Interviewer: The target is a single-stranded DNA-binding protein from Lawsonella, possibly one domain of it: MTIPRIAGIFRLTRDPELRFTQSGKTVATLGLAASDSRKDESGNRQKLSTLFIEANLWGTPAEIVNNSCSKGDELYVAGTPYTEQWQDKNGNNRSTIKLHAYAVKPIQKPQDNNQQNNDVWGSQPSQDFGSIDQPPF

The starting design, our first template, is a 68-residue minibinder: SLSYNDFYEIVLQIIYWGRELGDERGKEIARESIYFMFDDMRRFLPRDEYERAVREFRRLMYRLLYGN

Here is the predicted structure of the unmutated complex.
């Protein structure tokens, strides 16, 4: 069995957070967002879906992303989704889907990057990442 | 935007990740992930550069995952 992989273009919902494990390895936590919209046959823009997902990135790539990226930046991200489980303060079992990122590359923007209506997610206040309140379907 | 060298770095990250899985499934997963990446690469590279990159990354993948 192989868990499906996710790859594509994401935008950071907040600045990367870099941490060190007990063994001394580095890990970055990335809040990621992607949205899809399409025109229907009537020509209206329909917001089909939005994905919020938290990704973990290890090692030298994590250090690079932490040093070179901030909220609103776009990244190519590839990873394997997994379910994280915990108990909340009331003892209820909770779960969320996160991403083990195995490849991340920041996308360098042109000097002039305001050609479209596109920095909505990058400019928004931090929203809690989708790990907070949406179980997978 | 992403360049040939950026995708080269992504390929190396995928290969490293697949080898870290520690078995033959890791090699298969890395191979699949690199082929999946080629769909995205088409959107970033000019056609001639894309075709060259596909050939070169397949050679690199074969060499590093399966031993020369």
């Amino acid at each position: 069995m192989t868990i499906p992989r996710i790859a594509g273009i994401f935008r950071l919902t907040r600045d990367p957070e870099l941490r060190f494990t007990q063994s001394g390895k580095t890990v970055a936590t990335l809040g990621l967002a992607a949205s899809d919209s399409r025109k229907d046959e009537s020509g209206n823009r329909q917001k089909l879906s939005t994905l919020f997902i938290e990704a973990n990135l290890w090692g030298t790539p994590a250090e690079i992303v932490n040093n070179s990226c901030s909220k609103g930046d776009e990244l190519y991200v590839a990873g394997t989704p997994y379910t994280e489980q915990w108990q909340d303060k009331n003892g209820n079992n909770r779960s969320t889907i996160k991403l083990h990122a195995y490849a991340v590359k920041p996308i360098q923007k042109p000097q002039d990057n305001n050609q479209q209506n596109n920095d909505v997610w990058g400019s928004q206040p931090s929203q809690d990442f989708g790990s907070i309140d949406q179980p997978p379907f | 935007s992403l360049s040939y060298n950026d995708f080269y770095e992504i390929v190396l990250q995928i290969i490293y990740w697949g080898r870290e899985l520690g078995d033959e499934r890791g090699k298969e997963i890395a191979r699949e992930s690199i082929y999946f990446m080629f769909d995205d690469m088409r959107r970033f590279l000019p056609r001639d550069e894309y075709e060259r990159a596909v050939r070169e990354f397949r050679r690199l993948m074969y060499r590093l995952l399966y031993g020369n």

Where do they meet?

Designer: Two binder helices lie against the target's strands. Helix 1 and the loop before it meet target Y76 and much of the stretch from Y102 to Q108, while helix 2 reaches target R5, A7, I9, Y76 and Y102. The structures and binding outcomes are all predictions, with no measurements behind them.

Interviewer: What does L to N at binder position 2 do?

Designer: Predicted binding is weaker. In the template, this loop leucine rests against target Y76, K105 and I107; with asparagine, the binder cannot be placed reliably. A polar amide probably suits that largely nonpolar patch poorly.

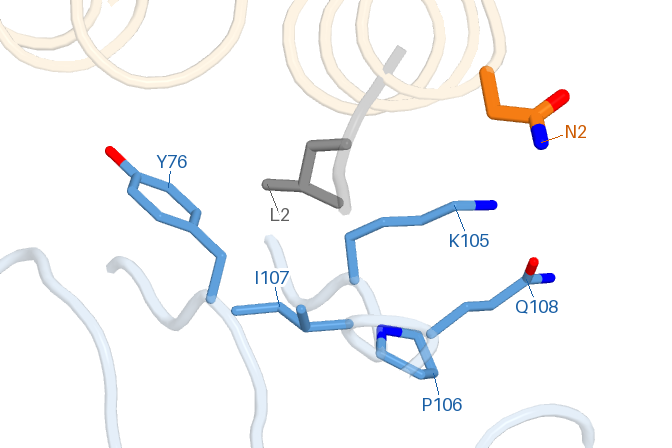
L to N at position 2, with the old side chain gray, the new one orange, and target residues including Y76, K105 and I107 blue. Throughout, dashed lines are the polar contacts of just the one model drawn; the text counts only contacts that most of the models share.

Interviewer: And S to N at position 1?

Designer: It is predicted to be neutral, so serine stays. The binder shifts, and a backbone-to-backbone hydrogen bond with target Q108 gives way to glancing contact with I107 and Q108. That bond seems dispensable.

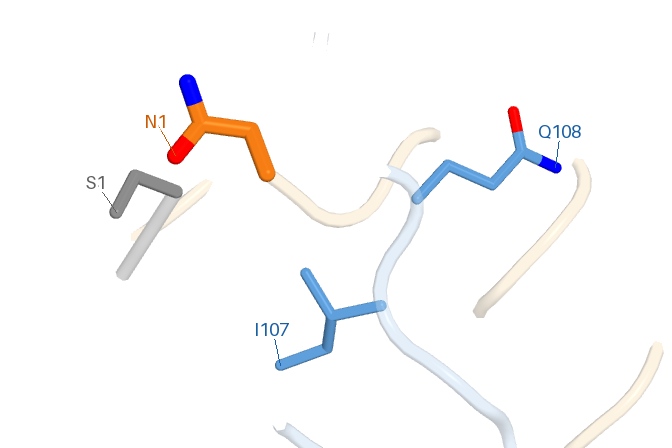
S to N at position 1, beside target I107 and Q108.

Interviewer: In helix 1, what about D to Q at position 6?

Designer: Predicted affinity is lower. Aspartate lies against target K105 and forms a salt bridge with it. The variant has no dependable pose, plausibly because glutamine lacks the negative charge.

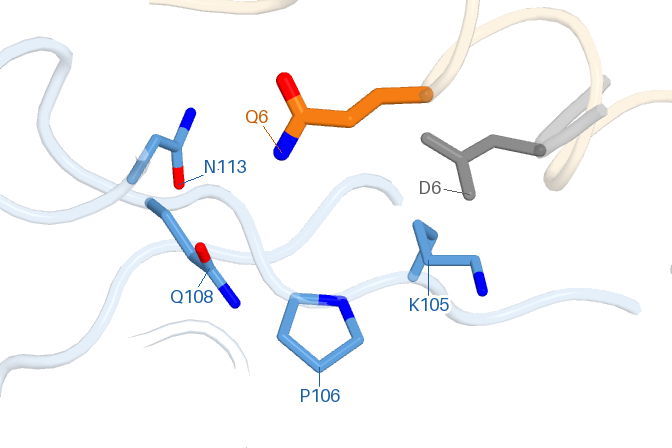
D to Q at position 6, near target K105, P106 and Q108.

Interviewer: How does Q to W at position 13 fare?

Designer: The calculation disfavors it. This helix 1 glutamine touches target A103 and hydrogen-bonds to the backbone of V104. Tryptophan may be too bulky to do likewise, though the variant's placement is uncertain.

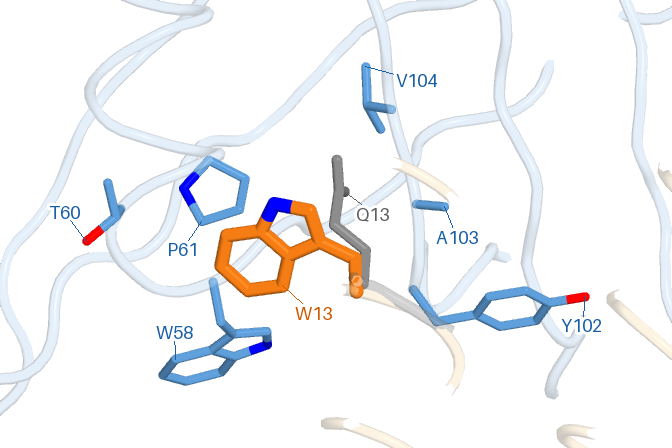
Q to W at position 13, near target W58, A103 and V104.

Interviewer: In helix 2, R to A at position 43?

Designer: Predicted binding is about the same. Arginine only grazes target I9, and alanine makes no lasting contact in a shifted pose, so there seems little to lose.

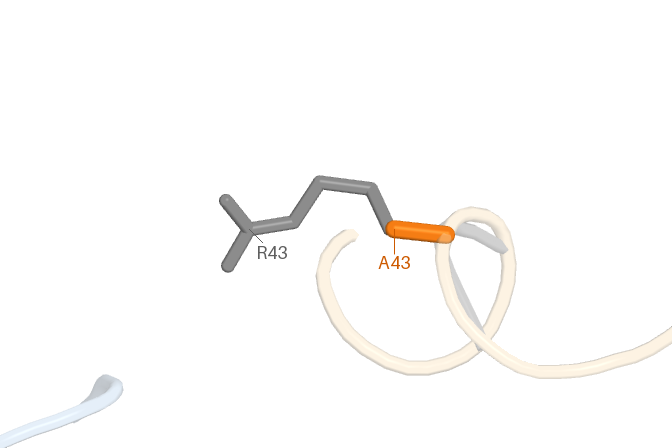
R to A at position 43, with no target residue near enough to draw.

Interviewer: Next door, F to M at position 44?

Designer: This is predicted to be neutral. Methionine takes over phenylalanine's contact with target I9, suggesting either hydrophobic side chain serves. The pose moves and binder I29 leaves target R5, at no evident net cost. The template keeps F44.

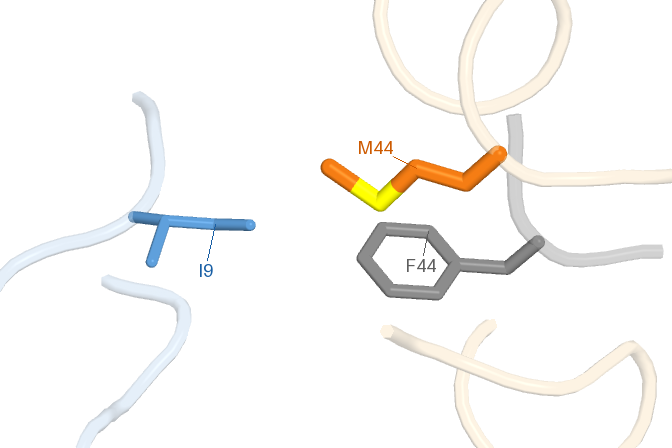
F to M at position 44, beside target I9.

Interviewer: What happens with L to R at position 2?

Designer: It is predicted to be deleterious, and no clear binding arrangement emerges. As with asparagine, losing leucine's nonpolar fit against target Y76 and I107 is a likely cause. A positive charge near target K105 may add to it.

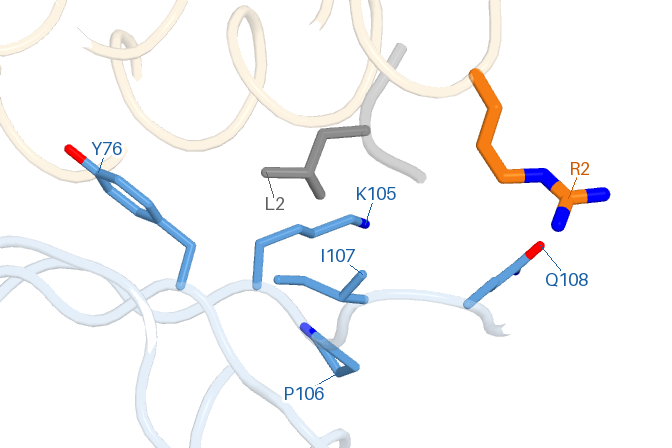
L to R at position 2, near target Y76, K105 and I107.

Interviewer: And R to L at position 43?

Designer: Predicted affinity hardly changes. Arginine's faint touch on target I9 goes, and leucine finds no steady partner. Together with the alanine variant, this suggests a peripheral position.

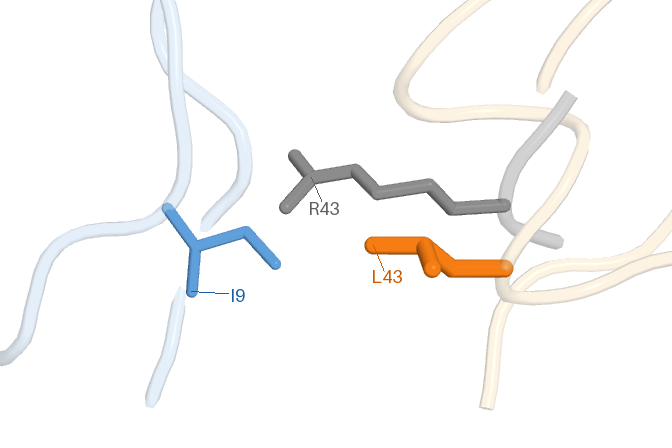
R to L at position 43, near target I9.

Interviewer: What about E to K at position 9?

Designer: Predicted binding is weaker. From helix 1, glutamate joins binder D6 in pairing with target K105. Lysine presumably turns attraction into repulsion, although there is no trustworthy pose to inspect.

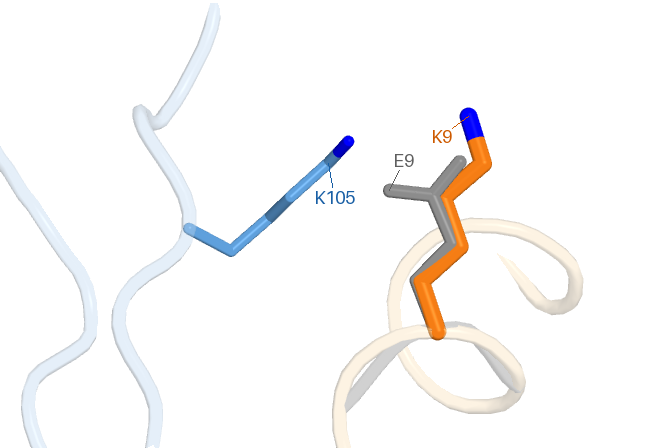
E to K at position 9, beside target K105.

Interviewer: And E to D at position 32?

Designer: The calculation shows no real preference, so glutamate remains. Either acid forms a salt bridge from helix 2 to target R5, despite aspartate's shorter reach.

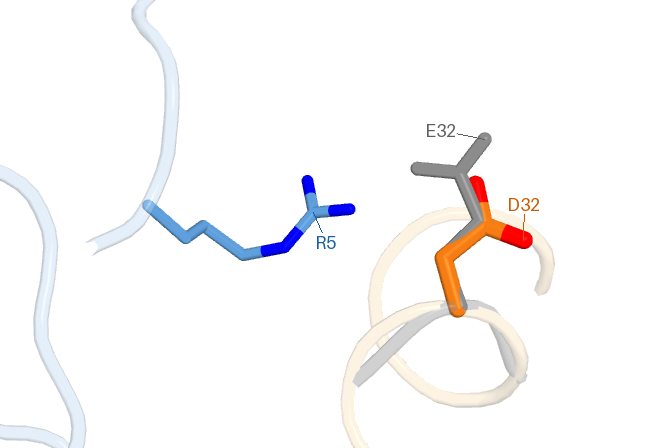
E to D at position 32, beside target R5.

Interviewer: How about Q to Y at position 13?

Designer: Predicted affinity is lower, with the binder's position unresolved. Tyrosine can hydrogen-bond, but its rigid ring probably cannot present the hydroxyl where glutamine meets the backbone of target V104.

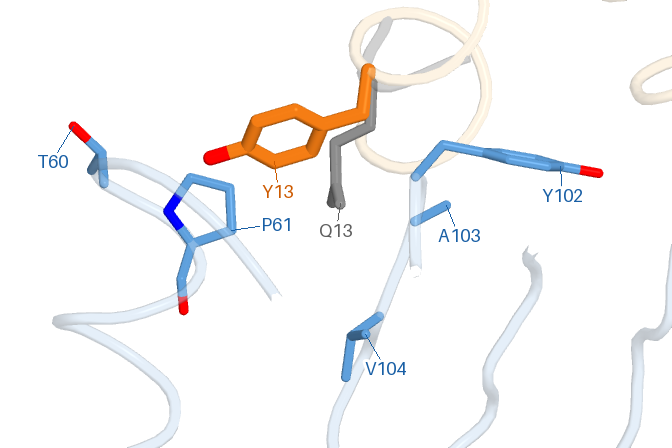
Q to Y at position 13, near target P61, A103 and V104.

Interviewer: Q to I at position 13?

Designer: That replacement is predicted to be deleterious and yields no convincing pose. Isoleucine might still touch target A103, but its side chain has no polar group to bond with V104.

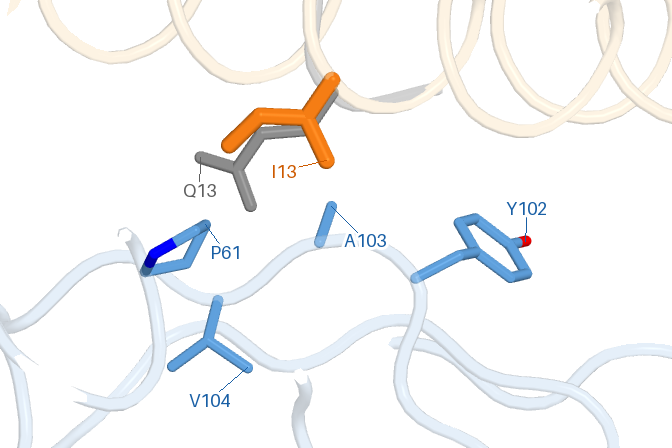
Q to I at position 13, near target Y102, A103 and V104.

Interviewer: What does E to V at position 32 do?

Designer: The calculation disfavors it. Valine cannot form the salt bridge to target R5, and the complex becomes uncertain. Since aspartate is tolerated, charge appears to matter more than length.

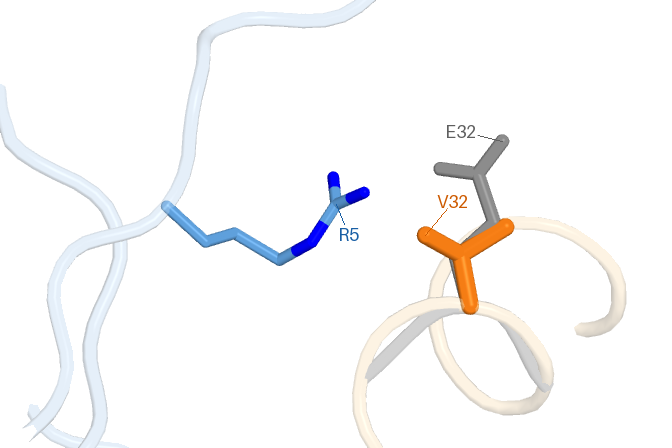
E to V at position 32, beside target R5.

Interviewer: And Q to N at position 13?

Designer: Predicted binding is weaker, without a reliable placement. Asparagine keeps the amide but is one carbon shorter, perhaps too short to reach the backbone of target V104. The replacements here suggest that both glutamine's amide and its reach matter.

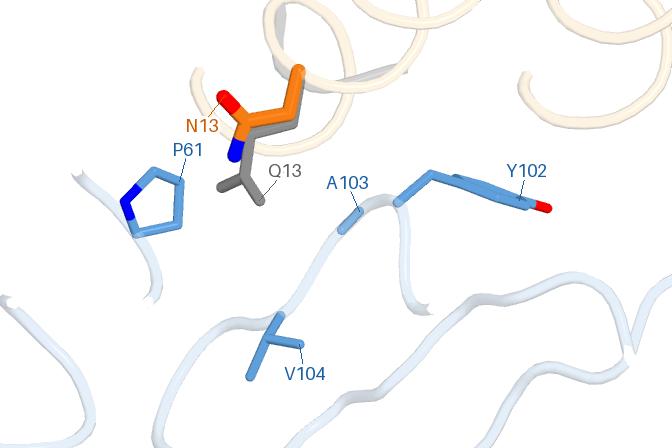
Q to N at position 13, near target A103 and V104.

Interviewer: Further along helix 1, W to Y at position 17?

Designer: Predicted affinity is much higher, and this variant replaces the starting design as the template. Tryptophan lies against target Y102; tyrosine keeps that contact and adds target F137. The binder shifts, and its S33 loses a hydrogen bond to target R5. The smaller ring may let the helices settle better, though the contacts alone do not explain so large a gain.

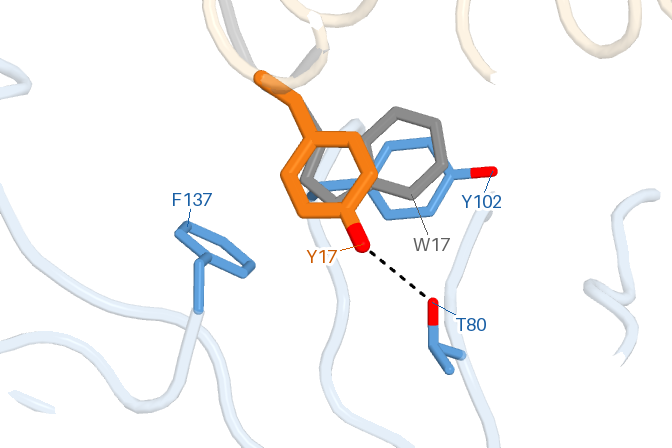
W to Y at position 17, with target T80, Y102 and F137.

Interviewer: On that template, I to A at position 29?

Designer: Predicted binding is far weaker. This helix 2 isoleucine presses against target R5, which alanine scarcely reaches. As the pose moves, binder Y17 loses target F137 and binder R25 loses target T2. Isoleucine's bulk probably helps seat the helix, and the template retains it.

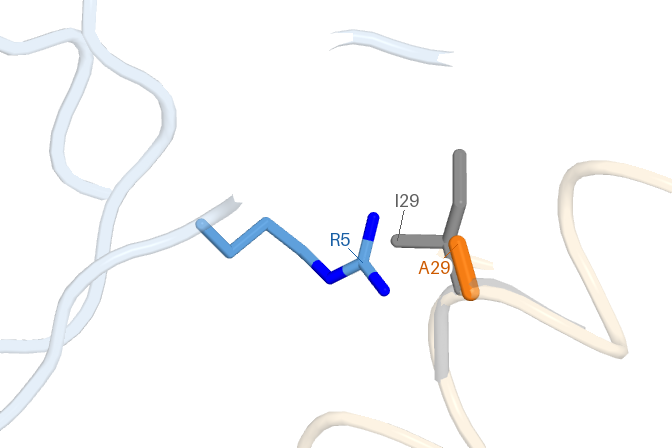
I to A at position 29, beside target R5.

Interviewer: With Y17 present, what about E to D at position 32?

Designer: It is again predicted to be neutral. The salt bridge to target R5 persists with the shorter acid, and the template keeps E32.

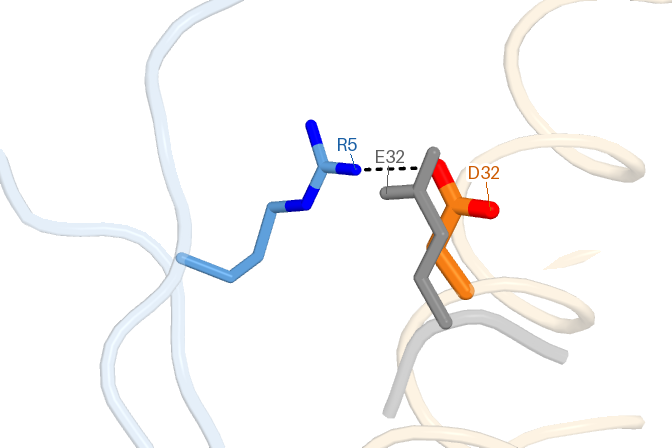
E to D at position 32 in the Y17 template, beside target R5.

Interviewer: And Y to K at position 17?

Designer: The calculation strongly disfavors it, so Y17 stays. Lysine still meets target Y102 but loses F137. In the altered pose, binder S1, R25 and I29 lose their respective contacts with target Q108, T2 and R5, while binder S33 and F36 gain contacts with R5. A flexible, charged chain seems a poor substitute for a compact aromatic ring.

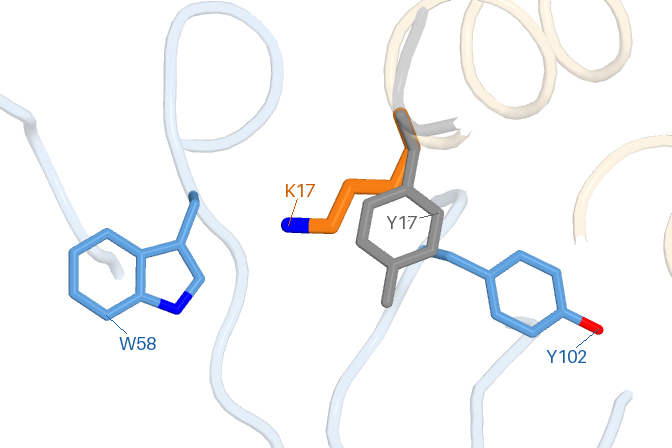
Y to K at position 17, near target W58 and Y102.

Interviewer: In helix 2, F to L at position 36?

Designer: Predicted binding is stronger, and this variant becomes the template. Phenylalanine contacts target A7, whereas leucine fits against R5, I6 and A7. The pose adjusts: binder I14 gains target A103, and binder Y17 both touches and hydrogen-bonds to target H100. The smaller, branched side chain may allow a closer fit. Binder R25 loses target T2 and Y17 loses target F137, so neither contact appears essential.

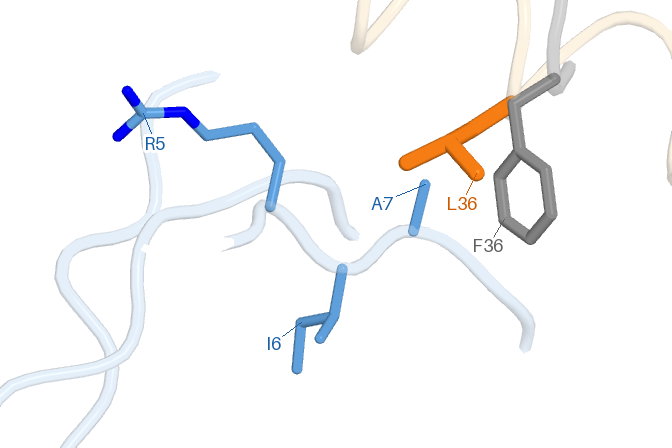
F to L at position 36, beside target R5, I6 and A7.

Interviewer: Which design comes out best overall?

Designer: The one carrying W to Y at position 17 and F to L at position 36. Its predicted binding is far stronger than the starting design's, and its interface is modelled with confidence. Its sequence is: SLSYNDFYEIVLQIIYYGRELGDERGKEIARESIYLMFDDMRRFLPRDEYERAVREFRRLMYRLLYGN

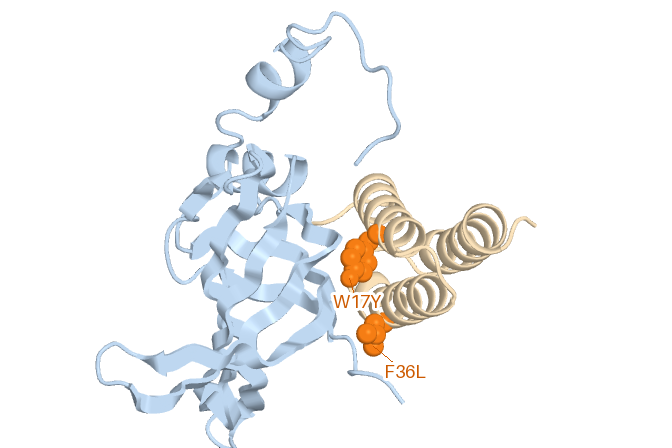
The final complex, with the target pale blue, the binder pale orange, and the replaced side chains Y17 and L36 as orange spheres.

Interviewer: What does this target want from a binder?

Designer: The predictions favor acids at binder positions 6 and 9 facing target K105, and either acid at 32 facing target R5. They favor leucine at 2 against target Y76 and I107, isoleucine's bulk at 29 against R5, and glutamine at 13 to reach the backbone of V104. The gains come from somewhat smaller side chains: tyrosine at 17 beside target H100 and Y102, and leucine at 36 over R5, I6 and A7.

Binder positions 1, 43 and 44 tolerate the replacements tried. Binder I10, I14, S33, M37 and D40 also line the interface, but no variant tests them. The predictions argue against removing or reversing the charges at 6, 9 and 32, putting polar residues at 2, replacing Q13, trimming 29 to alanine, or placing lysine at 17.